Antibody substitutions against a GIY-YIG nuclease family protein

The target is a GIY-YIG nuclease family protein from Zooshikella ganghwensis.

Target sequence: MVKAAIQLNRYTSIKQASVHLLLMKKEPPTQQNWFVYLIDSDAGLYCGITTNVNRRFSEHLSGKGAKFFRRAAPKQIVYVECCANRADASQRENQIKRLTRKQKLQLIANTQ

Starting antibody Fv, numbered sequentially along each chain: VH: EVQLVESGGGLVQPGGSLRLSCAASGYTFSGRSFHWVRQAPGKGLEWVGYNNAYYGVENYNEKFKGRFTISSDKSKNTAYLQMNSLRAEDTAVYYCSRIGLGQGFAYWGQGTLVTVSS VL: DIQMTQSPSSLSASVGDRVTITCRASQAINNQLAWYQQKPGKAPKLLIYSVSRLQTGVPSRFSGSGSGTDFTLTISSLQPEDFATYYCQENGLNSATFGQGTKVEIK

The two are predicted to dock like this:
Amino acid sequence: MVKAAIQLNRYTSIKQASVHLLLMKKEPPTQQNWFVYLIDSDAGLYCGITTNVNRRFSEHLSGKGAKFFRRAAPKQIVYVECCANRADASQRENQIKRLTRKQKLQLIANTQ
Amino acid sequence: EVQLVESGGGLVQPGGSLRLSCAASGYTFSGRSFHWVRQAPGKGLEWVGYNNAYYGVENYNEKFKGRFTISSDKSKNTAYLQMNSLRAEDTAVYYCSRIGLGQGFAYWGQGTLVTVSS
Amino acid sequence: DIQMTQSPSSLSASVGDRVTITCRASQAINNQLAWYQQKPGKAPKLLIYSVSRLQTGVPSRFSGSGSGTDFTLTISSLQPEDFATYYCQENGLNSATFGQGTKVEIK
């Protein structure tokens, strides 16, 4: 039961992240879309930025992404936030990285 | 499509208790939170708090701590607002809400009226 | 604890007018700021999220801007159906705060 629920959550999270990115792509083209995101894994919550969350998640999953995932595979995207540009996304990434695990879970729960 | 329906509002005496429910339907990620927002007659919107049973976290507007408790039942896709020691100023329409994909409160119920009066 | 203060509290305008509503945070906030429209007897409706992003189905005459502590909702050409109360709202780490509202009345 627990293993089946975990597998279902992974599949569901990938689909939900895809829907998030599709909705974001429909926004006005005058803004360069950058995203800050959190990915859940057995090694902890990973924070990064990208212009395409689904592509970046696939890179992490296939081993072509961050070294962080060499010890534990990415499970699912649990947070996505759209930022106006790369500088804002990078600044936000730094803010989120300074949070404790409990604070990251609160951010996810309060805003997703 | 996500739909939210509040229930359990009504007339209650000061000092009394009331439990509101919010049933969600449609496709949802089980890790999503329920928020409660209230609006007193002729007044603005006031955030009450949230609960997330998946992550085991919750928080409240400081104004309501100790009197209001938000809980949720993942199996029923339902949230509850338990209100105790009710006062006349708690008279309001109570909404449940969820964050949308774009990070605003995109989903709202119709609201349920709570009247606290002798 | 962040306070959100809207200006003005109410205004009257004619159809076709450009309307501007401001929202000021008591301290700098991130870009998780939203605007809502509410008509009497109805639940709030999300107009704008993430400061400037238009919610699906919202007319393009609505726009949002700002950063730091100062944010603005603009209606470029007021329509009769825009008679409503407008709220700003921010999400903190573990909280949410609404502004007190701005009532827009048609002359």
């Amino acid at each position: 039961m627990v293993k089946a629920a975990i597998q279902l959550n992974r599949y569901t999270s990938i689909k939900q992240a895809s829907v998030h990115l599709l909705l974001m792509k429909k926004e006005p083209p005058t803004q360069q879309n950058w995203f800050v995101y959190l990915i859940d894994s057995d090694a902890g919550l990973y924070c990064g930025i990208t212009t395409n969350v689904n592509r970046r998640f696939s890179e992490h999953l296939s081993g072509k992404g961050a070294k962080f995932f060499r010890r534990a595979a990415p499970k699912q995207i649990v947070y996505v936030e759209c930022c106006a540009n790369r500088a804002d996304a990078s600044q936000r990434e730094n803010q989120i990285k300074r949070l404790t695990r409990k604070q990251k879970l609160q951010l996810i729960a309060n805003t997703q | 499509e996500v739909q939210l329906v509040e229930s359990g509002g009504g007339l209650v005496q000061p000092g009394g208790s009331l439990r509101l429910s919010c049933a969600a339907s449609g496709y949802t990620f089980s890790g999503r939170s329920f928020h409660w927002v209230r609006q007193a007659p002729g007044k603005g919107l006031e955030w009450v708090g949230y609960n997330n049973a998946y992550y085991g976290v919750e928080n409240y507007n400081e104004k309501f701590k100790g009197r209001f408790t938000i809980s949720s039942d993942k199996s029923k896709n339902t949230a509850y607002l338990q209100m105790n020691s009710l006062r006349a100023e708690d008279t309001a329409v109570y909404y449940c809400s969820r964050i949308g994909l774009g990070q605003g409160f995109a989903y709202w119920g119709q609201g349920t009226l709570v009247t606290v009066s002798s | 604890d962040i306070q959100m203060t809207q200006s003005p509290s109410s205004l009257s305008a004619s159809v076709g007018d450009r309307v501007t509503i401001t929202c000021r945070a008591s301290q700098a906030i991130n870009n998780q700021l939203a605007w809502y429209q509410q008509k009497p007897g109805k639940a709030p409706k999300l107009l704008i999220y993430s400061v400037s992003r238009l919610q699906t189905g919202v007319p393009s005459r609505f726009s949002g801007s700002g950063s730091g502590t100062d944010f603005t909702l603009t209606i470029s050409s007021l329509q009769p159906e825009d008679f409503a109360t407008y709220y700003c709202q921010e999400n903190g780490l573990n909280s949410a705060t609404f502004g007190q509202g701005t009532k827009v009345e048609i002359k």

All structures and outcomes here are predicted by a model, and none is measured.

1. What happens when light Gln32 goes to Asn in CDR-L1 and light Asn91 to Arg in CDR-L3? Prediction: affinity increases greatly, and this mutant becomes the reference on which further substitutions are made and judged. Where Asn91 rests against target Thr111, the longer Arg donates hydrogen bonds to the backbone of target Asn110 and Thr111. Exposed carbonyls at this helix end plausibly suit a positive side chain. The shorter Asn32 gives up hydrogen bonds to target Tyr79 and Glu81, and the binder shifts, so neither substitution can take sole credit.

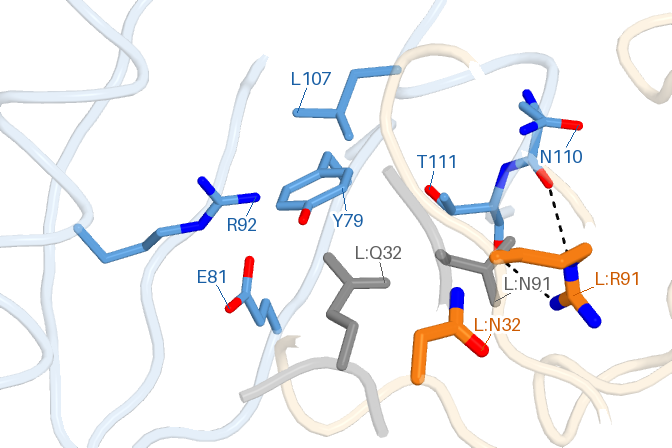
Light Gln32 to Asn and Asn91 to Arg, with old side chains gray, new ones orange, and target residues including Tyr79, Glu81, Asn110 and Thr111 blue. Throughout, dashed lines are the polar contacts of just the one model drawn; only those that persist from model to model count as bonds in the text.

2. What comes of heavy Tyr54 to His and heavy Tyr55 to Val, both in CDR-H2? Prediction: this is a far poorer predicted binder than the reference. Tyr54 has no lasting contact, but Tyr55 lies against target Leu105 and Ile108, a hydrophobic patch that Val may be too small to cover. The mutant cannot be placed reliably, so its contacts are unknown.

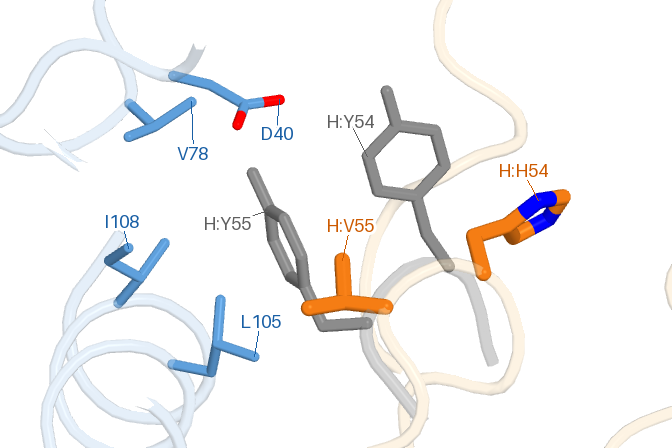
Heavy Tyr54 to His and Tyr55 to Val, overlaid on the reference pose near target Asp40, Val78, Leu105 and Ile108.

3. How does heavy Gln103 to Ser in CDR-H3 fare with light Asn30 to Ser in CDR-L1? Prediction: the mutant is superior by the score and becomes the reference. Heavy Gln103 hydrogen-bonds to target Gln112 and the Val80 backbone, and light Asn30 leans on target Glu81, whereas both serines only graze the target. Smaller side chains may let the binder settle differently: in the shifted pose, light Asn32 hydrogen-bonds to target Tyr79 and meets Thr111.

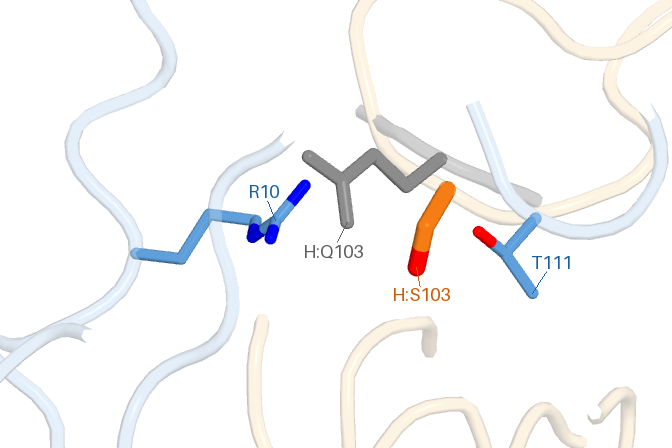
Heavy Gln103 to Ser near target Arg10 and Thr111, with the earlier binder overlaid on the new pose.

4. What about heavy Asn52 to Glu with heavy Tyr55 to Phe? Prediction: modelled affinity decreases sharply. Both CDR-H2 positions keep their target partners, Ala109 for the first and Leu105 and Ile108 for the second, and Phe adds target Asp40, Leu45 and Val78. But the binder moves, and light Asn31 and Asn32 lose hydrogen bonds to the target's Cys82 backbone and Tyr79. Those losses, or an unpaired charge beside Ala109, may outweigh the wider packing.

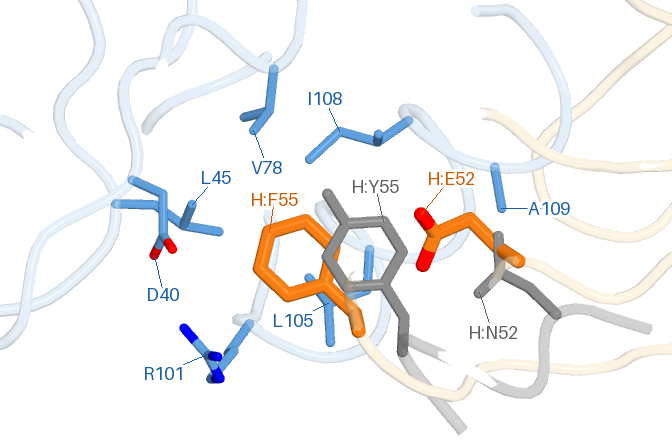
Heavy Asn52 to Glu and Tyr55 to Phe, with target Asp40, Leu105, Ile108 and Ala109.

5. What follows from light Tyr49 to Asn in the framework and light Arg53 to Met in CDR-L2? Prediction: the mutant is inferior to the reference by the score. Neither position holds a steady contact with the target before or after, so the contacts do not explain this result.

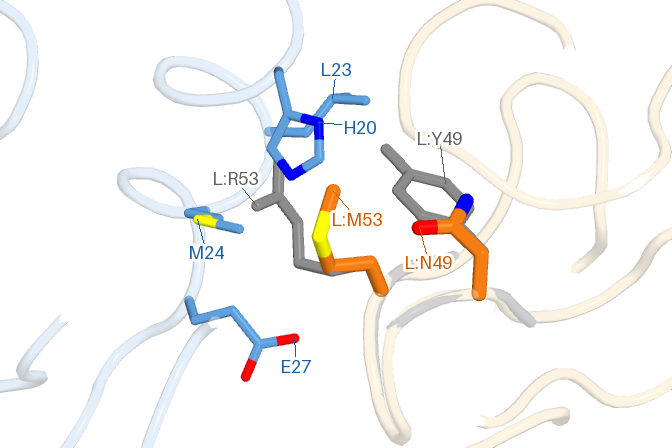
Light Tyr49 to Asn and Arg53 to Met near target His20, Leu23, Met24 and Glu27, with the reference overlaid on the new pose.

6. How does the design respond to heavy Tyr50 to Gln in CDR-H2 and light Arg53 to Gln? Prediction: it becomes a much poorer predicted binder. The Tyr50 ring covers target Ala109 and Asn110, while Gln offers a hydrogen bond to Asn110 instead. Light position 53 stays out of steady contact. The pose changes and light Asn31 and Asn32 lose their bonds to the target strand, which may cost more than the new bonds return.

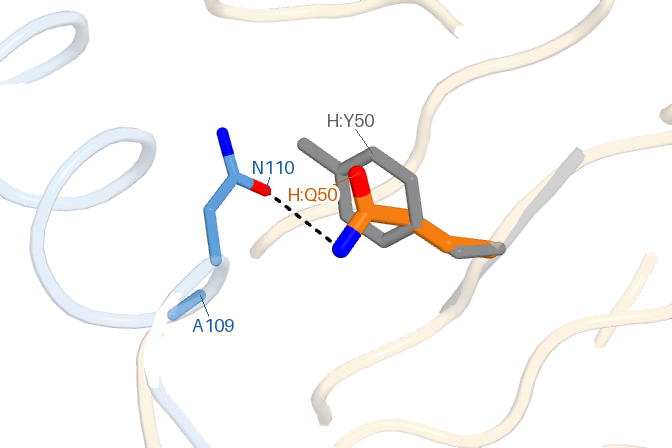
Heavy Tyr50 to Gln beside target Ala109 and Asn110, with the reference overlaid on the new pose.

7. What is the effect of heavy Leu101 to Met in CDR-H3 with light Ser30 to Asp? Prediction: computed affinity decreases. Neither Leu nor Met engages the target steadily here. Ser30 only brushes target Glu81 and Arg92, whereas Asp forms a salt bridge with Arg92 but sits close to the negative Glu81. Repulsion may offset the attraction, though Met could also contribute.

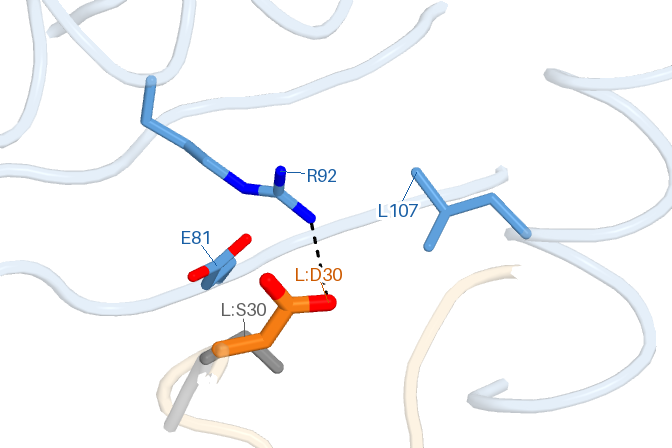
Light Ser30 to Asp with target Glu81, Arg92 and Leu107.

8. What if heavy Glu58 goes to Tyr in CDR-H2 and light Leu93 to Pro in CDR-L3? Prediction: the mutant is far inferior by the score. In the reference, the Glu58 backbone hydrogen-bonds to target Gln106, and Leu93 nestles against target Gln103, Gln106 and Leu107. Pro has less reach and restricts the backbone, so it may disturb that fit, but no dependable pose emerges to show this.

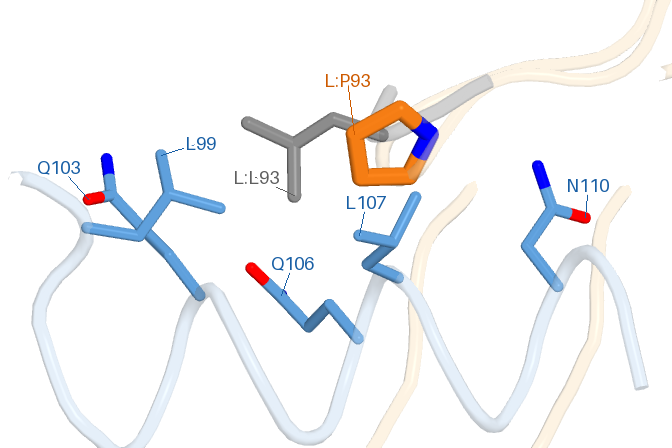
Light Leu93 to Pro, overlaid on the reference pose near target Gln103, Gln106 and Leu107.

9. Where do heavy Tyr50 to Ser and light Arg91 to Gln lead? Prediction: to a poorer predicted binder. Ser trades the ring's packing on target Ala109 and Asn110 for a hydrogen bond to Asn110. Gln91 keeps a bond to the target's Asn110 backbone but lacks Arg's bond to Thr111, and being neutral it may suit the helix end less well. As the binder shifts, light Asn32 also lets go of target Tyr79 and Thr111.

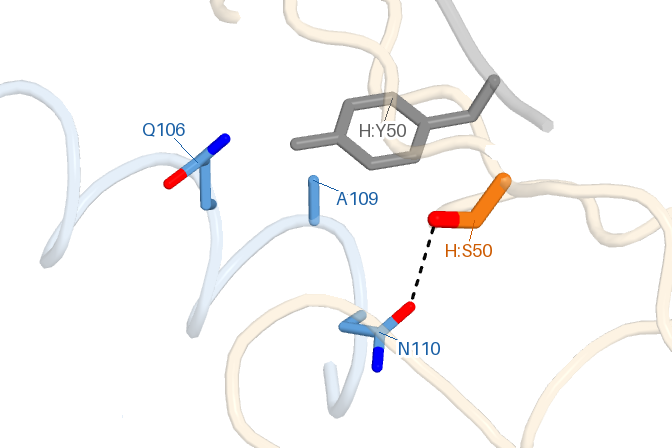
Heavy Tyr50 to Ser with target Gln106, Ala109 and Asn110.

10. How do heavy Val57 to Met in CDR-H2 and light Asn32 to Leu compare with the reference? Prediction: expected affinity decreases. Met keeps Val's contacts with target Leu105 and Gln106 and adds Ala109 in a shifted pose. Leu32 cannot make Asn's hydrogen bond to target Tyr79, and it leaves Thr111 to lie against Glu81. A nonpolar side chain in this polar spot is a plausible cost.

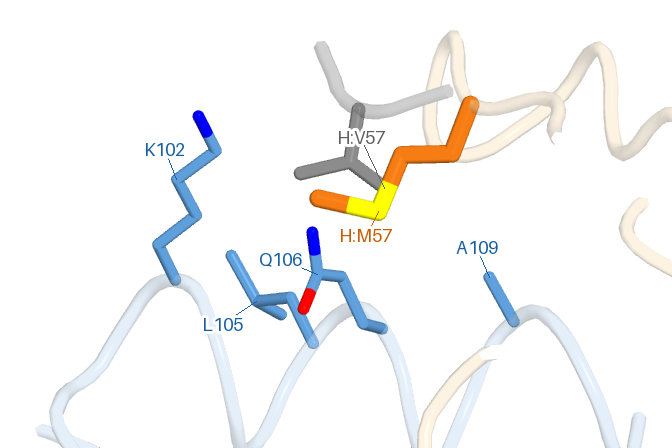
Heavy Val57 to Met with target Lys102, Leu105, Gln106 and Ala109.

11. What does light Ser30 to Asp do alongside light Leu93 to Val? Prediction: the pair gives a far poorer predicted binder. Asp again replaces Ser's glancing contact with a salt bridge to target Arg92. The pose moves, and Val keeps target Gln103 and Leu107 but exchanges Gln106 for Leu99. Both mutants that replace Leu93 fall steeply, suggesting that its length and shape matter, though neither isolates it.

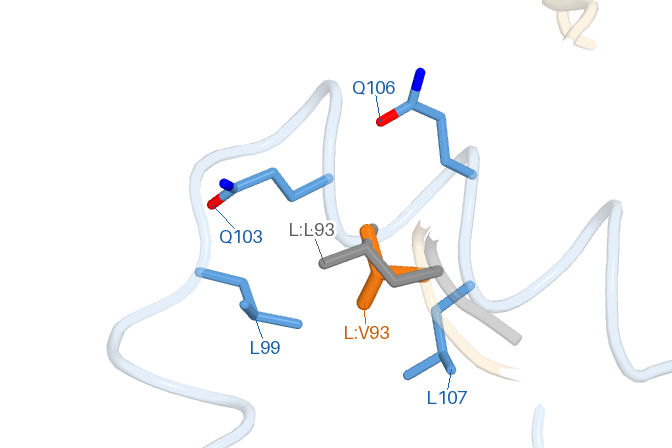
Light Leu93 to Val with target Leu99, Gln103, Gln106 and Leu107.

12. What results from heavy Gly100 to Gln in CDR-H3 and light Ala96 to Ser in CDR-L3? Prediction: a better predicted binder, which becomes the reference. Direct contacts explain little, since heavy position 100 has no steady partner and light position 96 only skims target Asn110, before and after. The pose shifts, however, and heavy Leu101 now lies along target Val78, Tyr79 and Val80. Replacing the flexible Gly may favor a loop shape that presents Leu to this strand.

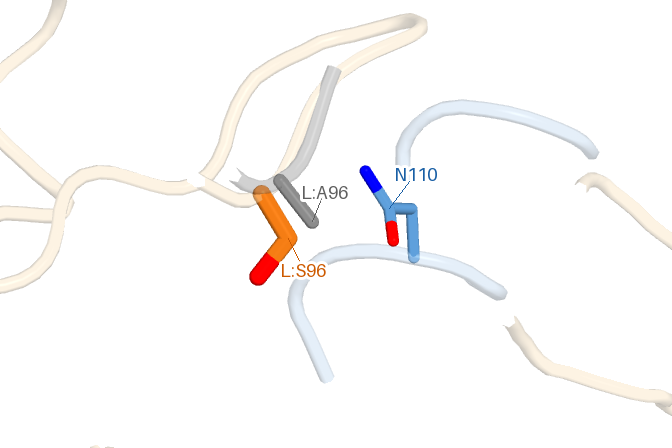
Light Ala96 to Ser beside target Asn110.

13. What happens with heavy His35 to Tyr in CDR-H1 and light Ser96 to His? Prediction: modelled affinity decreases greatly. His35 rests on target Asn110, while Tyr hydrogen-bonds to the backbone of target Ala109, Asn110 and Gln112. His96 turns a faint contact with Asn110 into a hydrogen bond. Yet the binder is displaced, and heavy Leu101 leaves target Val78, Tyr79 and Val80. The larger side chains may fit around Asn110 only at the expense of that packing.

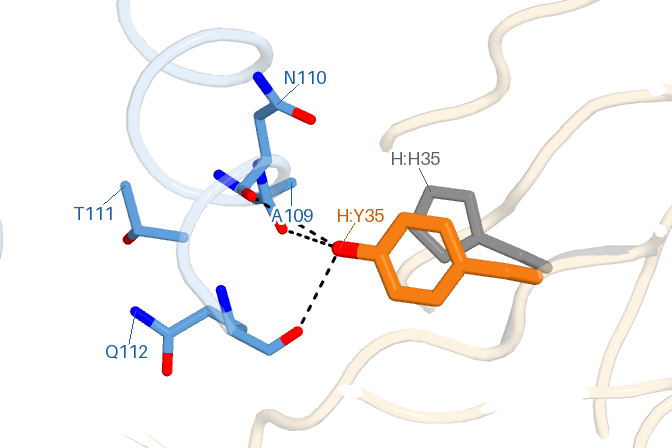
Heavy His35 to Tyr near target Ala109 through Gln112, with the reference overlaid on the new pose.

14. How does heavy Tyr55 to Leu fare with light Ser30 to Lys? Prediction: by the score, the mutant is inferior. Leu keeps target Ile108 and gains Ala109 but loses Leu105, suggesting that the ring spans this patch better. Lys presses against target Arg92, which Ser hardly reaches, and their like charges may be unfavorable. Light Asn31 and Asn32 also lose hydrogen bonds to target Glu81 and Tyr79.

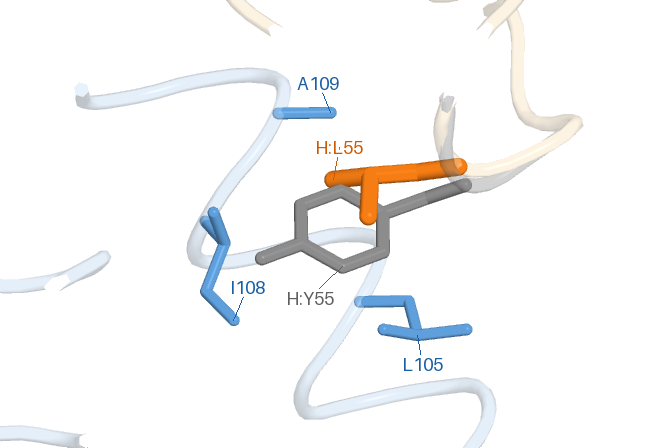
Heavy Tyr55 to Leu near target Leu105, Ile108 and Ala109, with the reference overlaid on the new pose.

15. What about heavy Arg32 to Asn and heavy Ser33 to Tyr, both in CDR-H1? Prediction: computed affinity decreases by a wide margin. Asn lacks even Arg's faint contact with target Gln112. The small Ser33 hydrogen-bonds to the target's Ala109 backbone, whereas Tyr bonds to the Leu105 backbone and lies on Ile108 and Ala109. Its bulk may drive the accompanying shift, which separates heavy His35 from target Asn110 and heavy Asn52 from target Ala109.

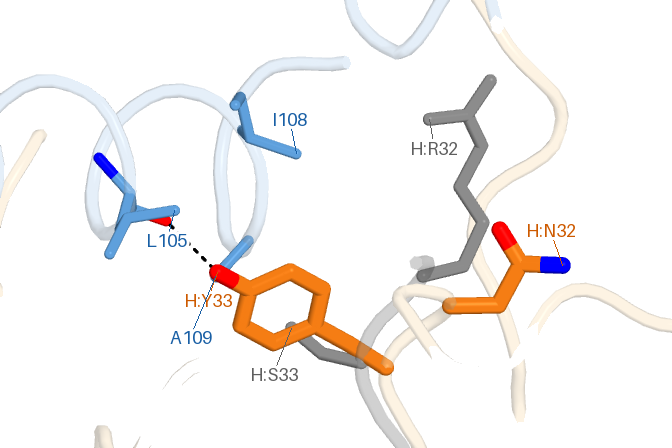
Heavy Arg32 to Asn and Ser33 to Tyr near target Leu105, Ile108 and Ala109, with the reference overlaid on the new pose.

16. What comes of heavy Gly102 to Ile in CDR-H3 with light Arg53 to Val? Prediction: the mutant is a poorer predicted binder. Ile keeps the backbone hydrogen bond to target Gln112 and adds contact with Val80. In the current reference Arg53 reaches target Cys82, which the shorter Val does not. The altered pose also takes heavy Leu101 off target Val78 and breaks the bond from light Asn31 to target Asp88, perhaps outweighing the added packing.

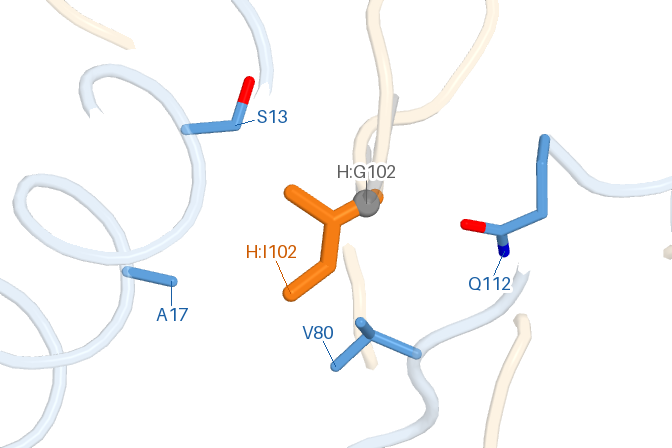
Heavy Gly102 to Ile near target Val80 and Gln112, with the reference overlaid on the new pose.

17. What if heavy Tyr50 goes to Pro and light Gly92 to Glu in CDR-L3? Prediction: expected affinity is essentially unchanged, and the reference stays. Pro keeps contact with target Ala109 but not Asn110, which heavy Trp47 now meets. Glu retains Gly's backbone bond to target Asn110 and adds a salt bridge to target Arg92, while light Ser95 loses its backbone bond to Asn110. Gains and losses may cancel.

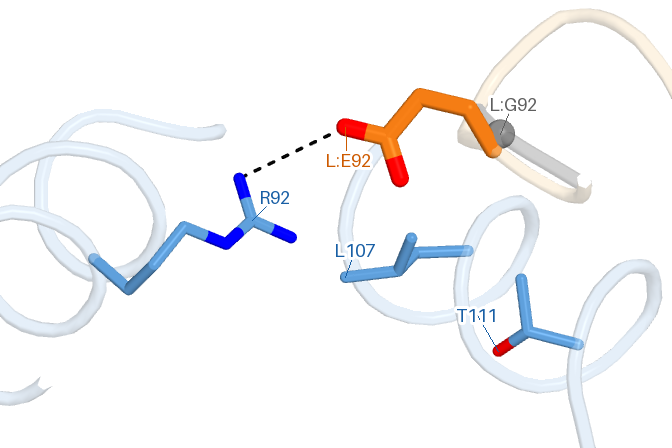
Light Gly92 to Glu with target Arg92, Leu107 and Thr111.

The best design overall is mutant 12, a far better predicted binder than the start, with a confidently modelled interface. It carries heavy Gly100 to Gln and Gln103 to Ser, and light Asn30 to Ser, Gln32 to Asn, Asn91 to Arg and Ala96 to Ser.

Final sequence: VH: EVQLVESGGGLVQPGGSLRLSCAASGYTFSGRSFHWVRQAPGKGLEWVGYNNAYYGVENYNEKFKGRFTISSDKSKNTAYLQMNSLRAEDTAVYYCSRIQLGSGFAYWGQGTLVTVSS VL: DIQMTQSPSSLSASVGDRVTITCRASQAISNNLAWYQQKPGKAPKLLIYSVSRLQTGVPSRFSGSGSGTDFTLTISSLQPEDFATYYCQERGLNSSTFGQGTKVEIK

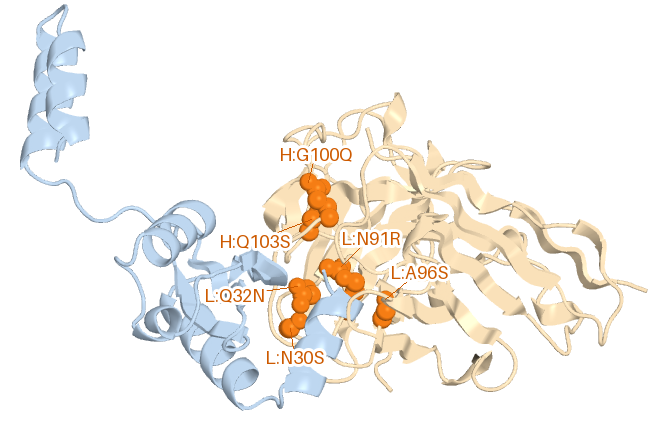
The whole final complex, with the target pale blue, the binder pale orange, and side chains that differ from the start as orange spheres.

What does this target want from a binder? Since the substitutions come in pairs, preferences at single positions are inferences. The predictions favor a close grip on the target from Gln103 to Gln112. At the helix end, they favor a long, positive hydrogen-bond donor at light 91, a small polar Ser at heavy 33, and backbone bonds from light Gly92 and Ser95 to target Asn110. Along the helix, they favor Tyr at heavy 55 over target Leu105 and Ile108, and Leu at light 93 against target Gln103, Gln106 and Leu107. Heavy Tyr50 covers target Ala109 and Asn110, although Pro is tolerated there alongside light Glu92.

The predictions also favor a second hold on the target strand from Ile77 to Cys83, with hydrophobic heavy Leu101 lying along it and polar light Asn31 and Asn32 bonding to target Glu81 and Tyr79. Small serines suit light 30 and heavy 103.

They disfavor mutants with added bulk at heavy 33 or at heavy 35 and light 96, a charge at light 30, a nonpolar light 32, Gln or Ser at heavy 50, or smaller side chains at heavy 55 and light 93. A new hydrogen bond or wider packing tends not to raise predicted affinity when it comes with a looser hold on the strand.